Designing a minibinder against a bacterial kinase-domain protein

A phenylalanine sits in a loop just ahead of a proline, and its aromatic ring is the most distinctive feature of the site we are looking at. The target is a phosphoribulokinase/uridine kinase domain-containing protein from a Gammaproteobacteria bacterium.

Here is the target sequence: MYSQLISDFVDNETLPGSYREDALKFFVPLVDLIANRKLDSKRTLYLGINGAQGTGKTTLGKLLVTLLSAREFRVANFSIDDFYLTQSERKQLAESQHPLLATRGVPGTHDISLLMTKFEELKNLKAGQECKLPRFNKAIDNRYGTGDWQKLIGPIDVVILEGWFVGAFPQAAGDLERPINELEKTEDADGRWREYANHQLAGQYQSAFDQLDLLIMLKAPSFNQVSEWRSLQEEKLSKSASLDAPGIMDKEQLAKFIQHYERLTRHCLEYLPVKADVLFDLDTDHRIAGVYRQAN

And here is the starting minibinder, 84 residues long: MKKPFSLKDVLFAMYSERSRKVFLISDRNDPDNLAAYRFRGVPFEDVLPEDREEVLRRHEEFRRLKREHPDLGWFRAFQLYLKR

Every structure you will meet is computed, and every effect comes from comparing modelled complexes, with nothing measured. Each variant is made from the incumbent, the best design so far, and judged against it. The replacements are always in the binder. The first incumbent is the starting design, which has no reliably predicted position on the target.

We begin with Trp74→Val, which is predicted to weaken binding. In the binder's second helix, a broad aromatic ring gives way to a small branched side chain. That means less nonpolar surface, but neither design docks convincingly, so we cannot point to a lost contact.

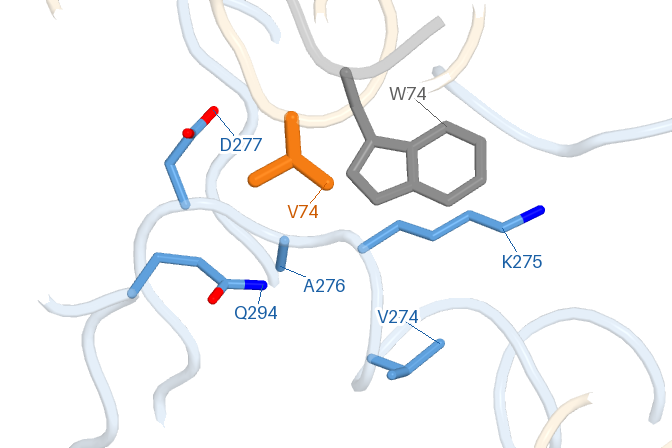
Trp74→Val near target Val274 and Lys275, with the old binder laid onto the new pose, the old side chain gray, the new one orange and target residues blue. Here and below, any dashes link polar atoms that lie close in one sampled model; the text follows the consensus of the predictions, so the two can differ.

Lys66→Phe is also expected to weaken binding. It trades a flexible positive side chain in the first helix for an aromatic ring. The binder's placement stays uncertain, leaving the cause open.

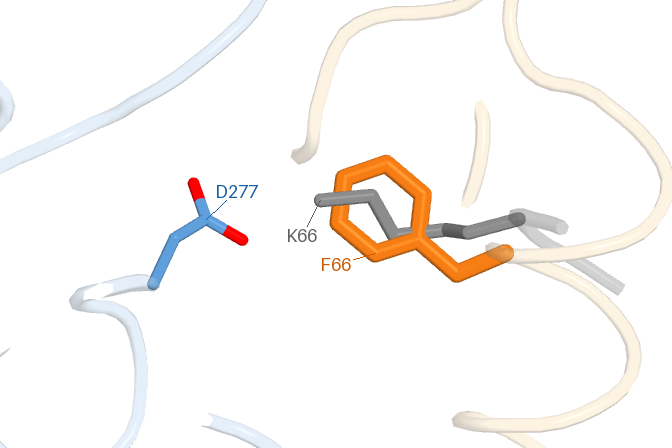
Lys66→Phe, shown with target Asp277.

Next comes Arg18→Lys + Lys21→Asn + Lys66→Met + Phe75→Met, and predicted binding weakens. These replacements fall in a loop, the second strand and both helices, and together remove two positive charges and a ring. With no dependable pose, none can be singled out.

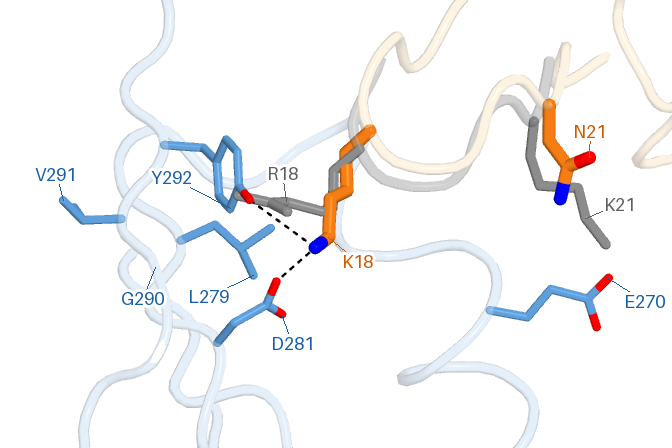
Arg18→Lys and Lys21→Asn, with target residues including Glu270, Leu279, Asp281 and Tyr292.

With Lys66→Asp, the prediction is again weaker binding. All three variants that remove this helix lysine have fared worse, so its charge may be useful, though no trustworthy contact backs that inference.

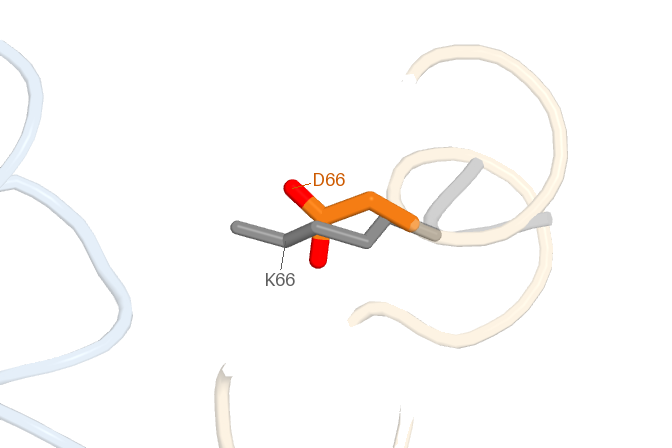
Lys66→Asp, with the old binder laid onto the new pose and no target residue close enough to draw.

Tyr15→Gln is predicted to weaken binding. Aromatic residues often suit beta strands, so losing this one from the first strand might affect the binder's own sheet. The docking is too uncertain to tell.

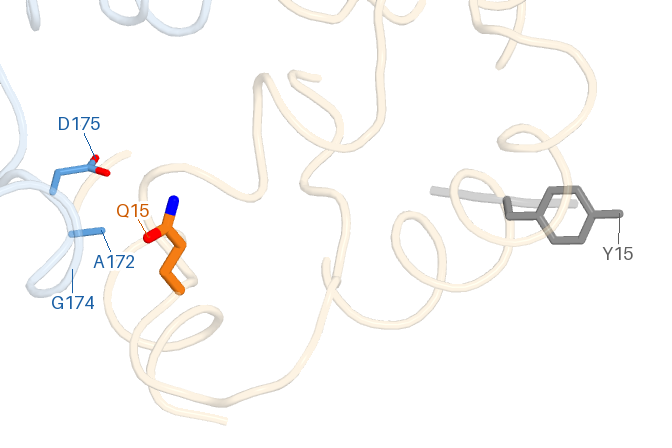
Tyr15→Gln near target Ala172, Gly174 and Asp175, with the old binder laid onto the new pose.

The combination Met14→Leu + Ser16→Gln + Leu34→Pro + Arg40→Met weakens modelled binding too. It alters the first and third strands and puts a backbone-restricting proline in a loop. No clear interface emerges to explain the result.

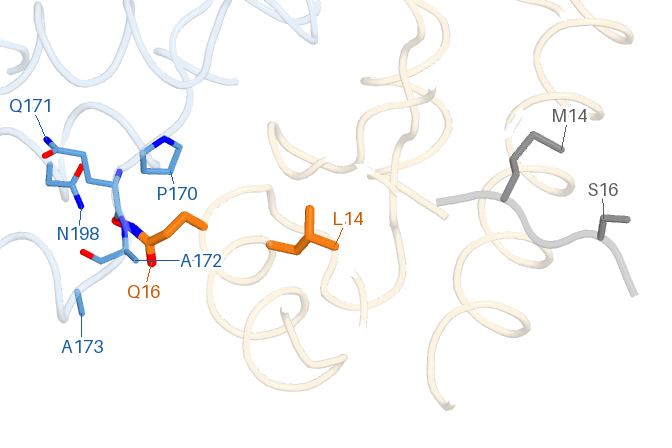
Ser16→Gln and Met14→Leu, with target residues including Pro170, Gln171 and Ala172.

For Gly73→His, the model predicts weaker binding. This loop position lies just before the second helix, where glycine could allow a turn that other residues find awkward. That is only a guess, since neither complex is well defined.

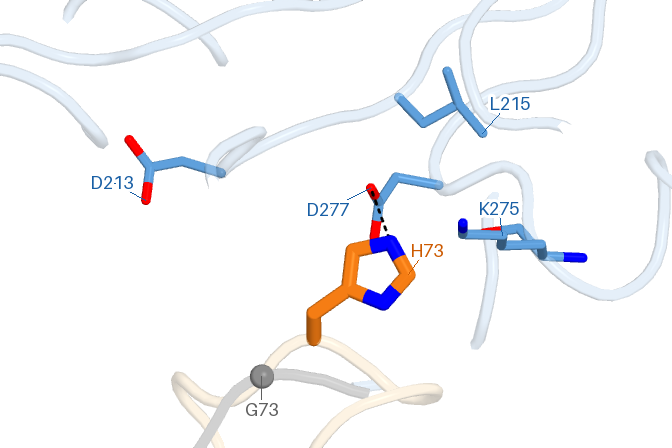
Gly73→His near target Asp213, Leu215, Lys275 and Asp277, with the old binder laid onto the new pose.

Arg18→Lys + Phe23→Ile + Asn33→Met + Arg63→Thr leaves predicted binding about the same. The replacements touch two loops, the second strand and the first helix. A tie between two designs that both lack a settled pose says little about what these positions tolerate, and the starting design remains the incumbent.

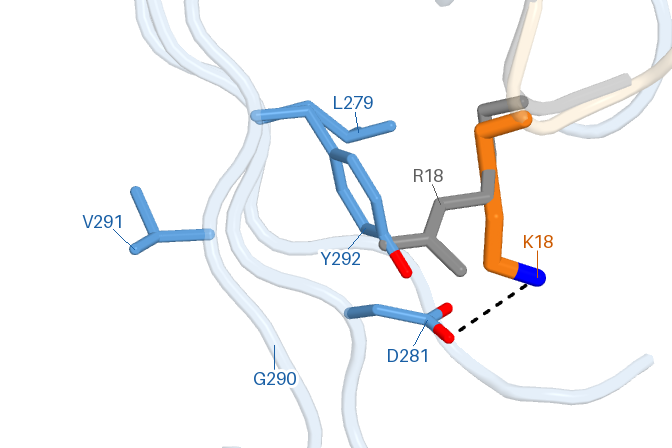
Arg18→Lys, with target residues including Leu279, Asp281 and Tyr292.

Lys21→Asp is expected to weaken binding. Reversing this charge in the second strand could be unfavorable near acidic target residues, but there are no reliable contacts to test the idea against.

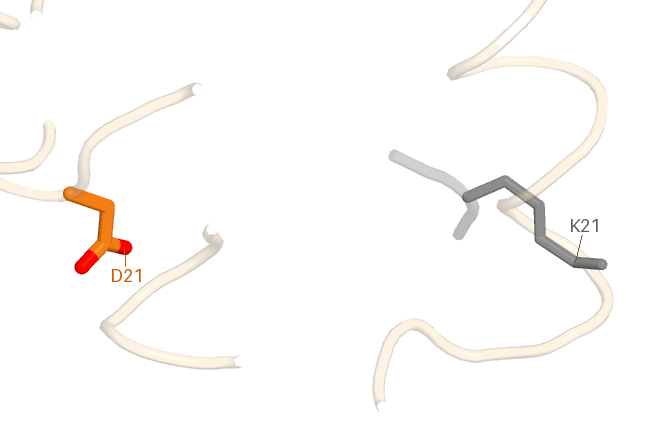
Lys21→Asp, with the old binder laid onto the new pose and no target residue near enough to show.

Now take Phe39→Met, which is predicted to strengthen binding. For the first time the binder has a credible position, with Met39, in its third strand, resting against target Phe169 and Tyr271. Methionine is nonpolar like phenylalanine, but slimmer and more flexible, so it plausibly fits against those two rings where a rigid third ring would not. This variant becomes the incumbent.

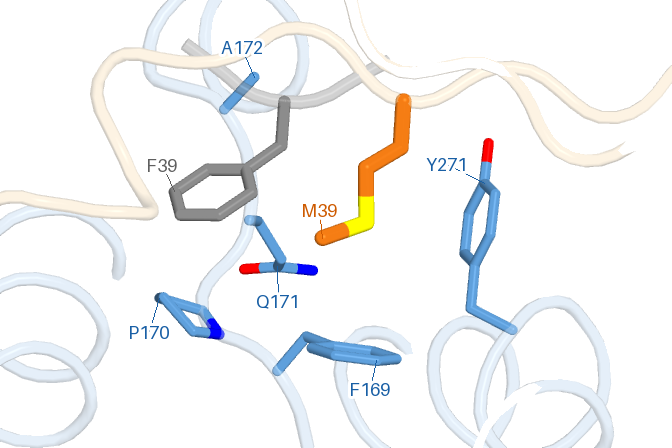
Phe39→Met, with target residues including Phe169, Gln171 and Tyr271.

Phe23→His weakens binding in the prediction. In the incumbent, this second-strand phenylalanine lies against target Tyr271 and Val274, and with histidine the pose is no longer reliable. Histidine keeps a ring, but a smaller and more polar one, which suggests that this patch prefers a hydrophobic partner.

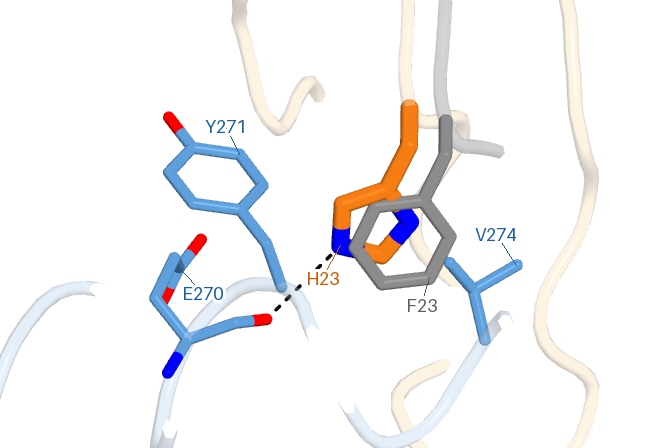
Phe23→His, with target Glu270, Tyr271 and Val274.

Phe23→Gln + Asn33→Arg + Ala35→Thr + Arg38→Gln is predicted to weaken binding sharply. Beforehand, the binder's loop residues Asn33 and Ala35 just graze target Ala202, and its third-strand Arg38 brushes target Ala172. Afterwards there is no convincing pose. Swapping Phe23 for a polar side chain again threatens its packing on target Tyr271 and Val274, but the other replacements may share the blame.

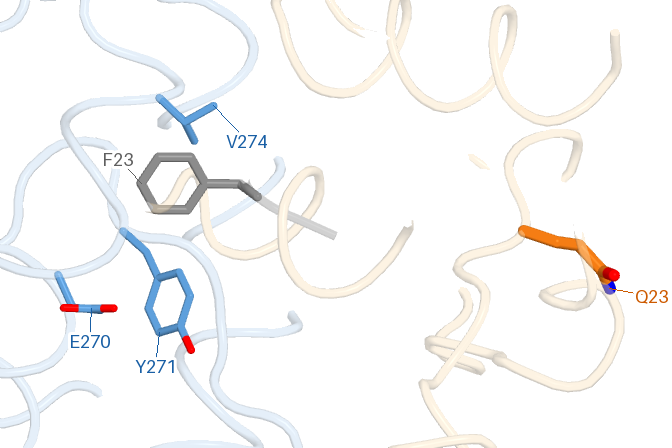
Phe23→Gln near target Glu270, Tyr271 and Val274, with the variant laid onto the incumbent's pose.

With Ala35→Gln alone, computed binding weakens. The loop alanine makes only a glancing contact with target Ala202, yet glutamine leaves the docking uncertain. Perhaps there is little room here, which would also fit the threonine in the previous variant. A light contact need not mean spare space.

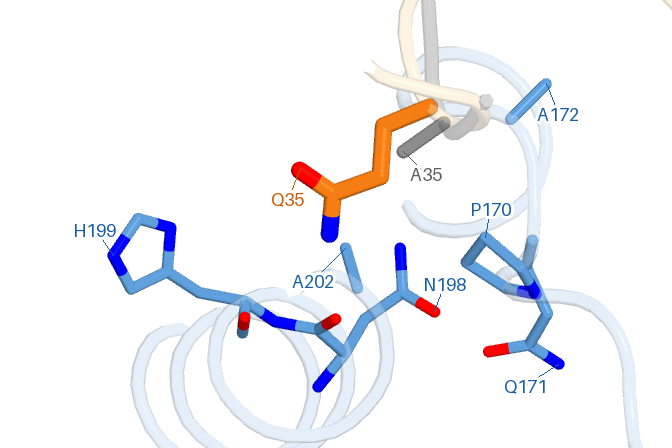
Ala35→Gln near target Ala172, Asn198, His199 and Ala202, with the variant laid onto the incumbent's pose.

Arg18→Val is expected to weaken binding greatly. From its loop, the incumbent's arginine lies along target Leu279 and Tyr292 and forms a salt bridge with Asp281, despite the nearby positive charge of target Lys219. Valine has neither the reach nor the charge, and the pose loses its definition. The likely lesson is that arginine does two jobs, packing with its stem and pairing with its tip. Lysine here appeared only in combinations without a clear pose, so we cannot say whether it would serve.

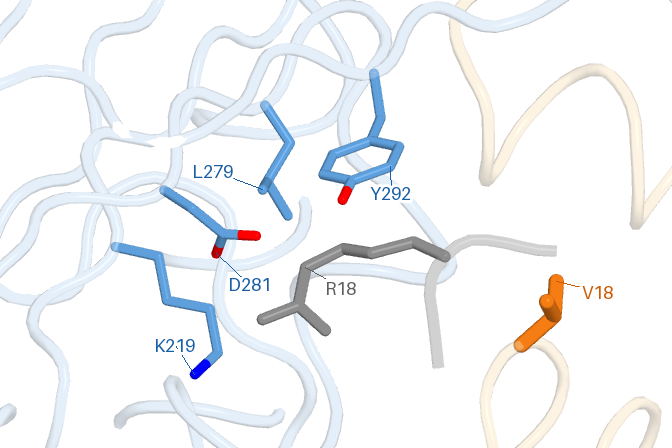
Arg18→Val near target Lys219, Leu279, Asp281 and Tyr292, with the variant laid onto the incumbent's pose.

Gly41→Met is predicted to strengthen binding by a wide margin. Glycine, in the third strand, has no side chain and scarcely reaches target Glu270 and Tyr271, whereas methionine packs against both. Strand residues two apart point the same way, so Met41 extends the nonpolar face that carries Met39. The pose shifts, and binder Lys21 loses its salt bridge with target Glu270. The added packing, together with the new placement, apparently outweighs that loss. We have a new incumbent.

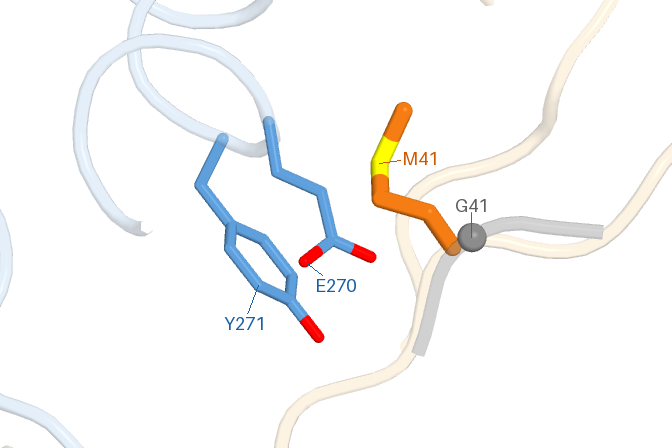
Gly41→Met, with target Glu270 and Tyr271.

Phe75→Trp makes essentially no difference to predicted binding. In the second helix, the phenylalanine offers a backbone hydrogen bond to target Asp210. The larger tryptophan packs against target Phe169, Pro170 and Gln206, but that hydrogen bond is no longer seen. Elsewhere, binder Arg38 gains a hydrogen bond to the backbone of target Gly174 and a salt bridge with Glu177. You might expect a gain from all this, and the contacts do not fully explain its absence. The incumbent stays.

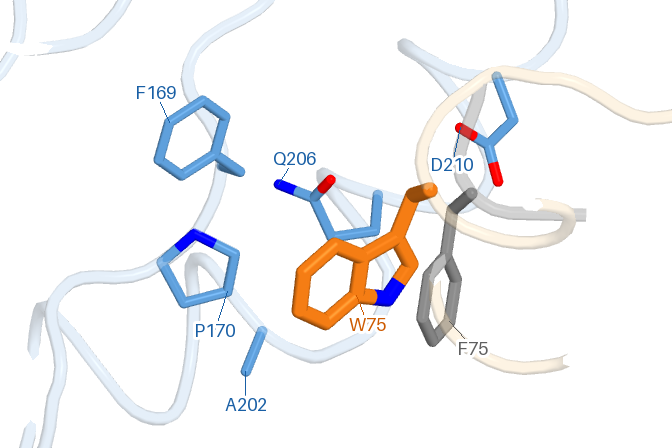
Phe75→Trp, with target residues including Phe169, Pro170, Gln206 and Asp210.

With Asp46→Asn + Asp71→Glu + Phe75→Trp + Arg76→Lys, the model predicts stronger binding. Trp75 again packs against target Phe169, Pro170 and Gln206, this time keeping its backbone hydrogen bond to Asp210, and binder Arg38 makes the same gains as before. Next door in the helix, Arg76 has packing, a salt bridge and a backbone hydrogen bond with target Asp210, of which Lys76 retains only the hydrogen bond. In the binder's loops, position 46 has no lasting target contact either way, and Glu71 gives up the faint touch of Asp71 on target Arg43.

Since tryptophan alone is neutral, the gain seems to need at least one of its companions, perhaps by letting the helix seat differently. We cannot tell which, and all four are carried forward.

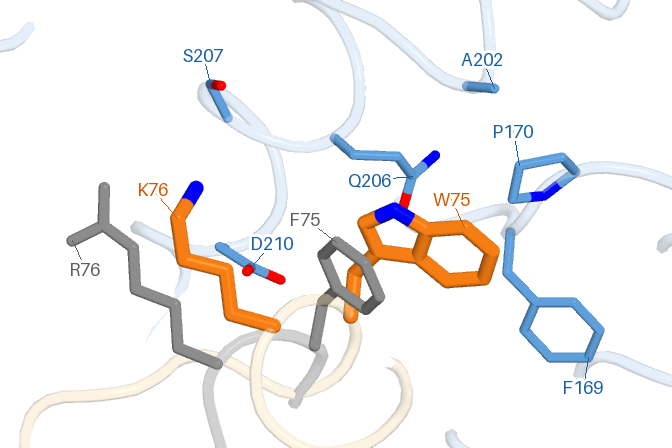
Phe75→Trp and Arg76→Lys, with target residues including Phe169, Pro170, Gln206 and Asp210.

That variant is the best overall. It carries Phe39→Met + Gly41→Met + Asp46→Asn + Asp71→Glu + Phe75→Trp + Arg76→Lys, has a confidently modelled interface, and is predicted to bind far more strongly than the starting design.

Here is its sequence: MKKPFSLKDVLFAMYSERSRKVFLISDRNDPDNLAAYRMRMVPFENVLPEDREEVLRRHEEFRRLKREHPELGWWKAFQLYLKR

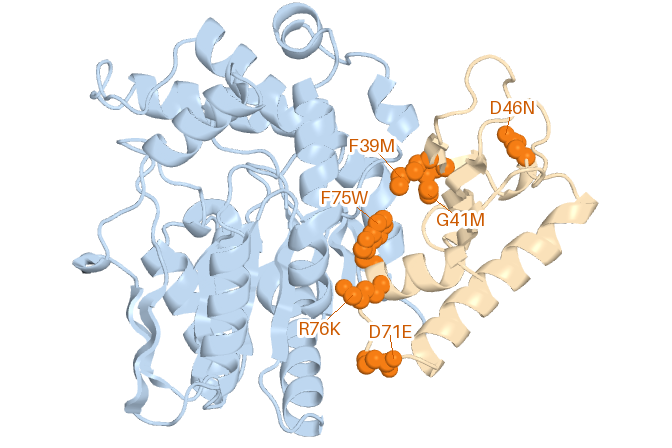
The whole final complex, with the target pale blue, the binder pale orange and the side chains that differ from the start as orange spheres.

So what does this target want? The predictions favor nonpolar cover over its Phe169, Tyr271 and Val274. The clearest gains come from flexible methionines at binder positions 39 and 41, joined on this patch by Phe23 and Met14. From the second helix, the binder's Trp74 packs against target Phe169 and Lys275, and Trp75 against Phe169, Pro170 and Gln206, although the latter brings no gain by itself.

Around that center, the predictions favor a long, positive side chain at binder position 18, where arginine reaches target Asp281 while lying on Lys219, Leu279 and Tyr292. Other polar contacts appear in the final model without having been tested singly. The backbone of binder residues 74 to 76 hydrogen bonds to target Asp210, binder Asn33 and Arg38 engage target Glu177, Tyr37 and Arg38 bond to the backbone of target Gly174, and binder Arg63 meets target Asn296.

As for what to avoid in the binder, the predictions argue against a polar residue at 23, a short uncharged one at 18, a larger one in place of Ala35, a rigid ring at 39 and a bare glycine at 41. More tentatively, because the evidence comes from uncertain poses, they also favor leaving Tyr15, Lys21, Lys66, Gly73 and Trp74 as they are.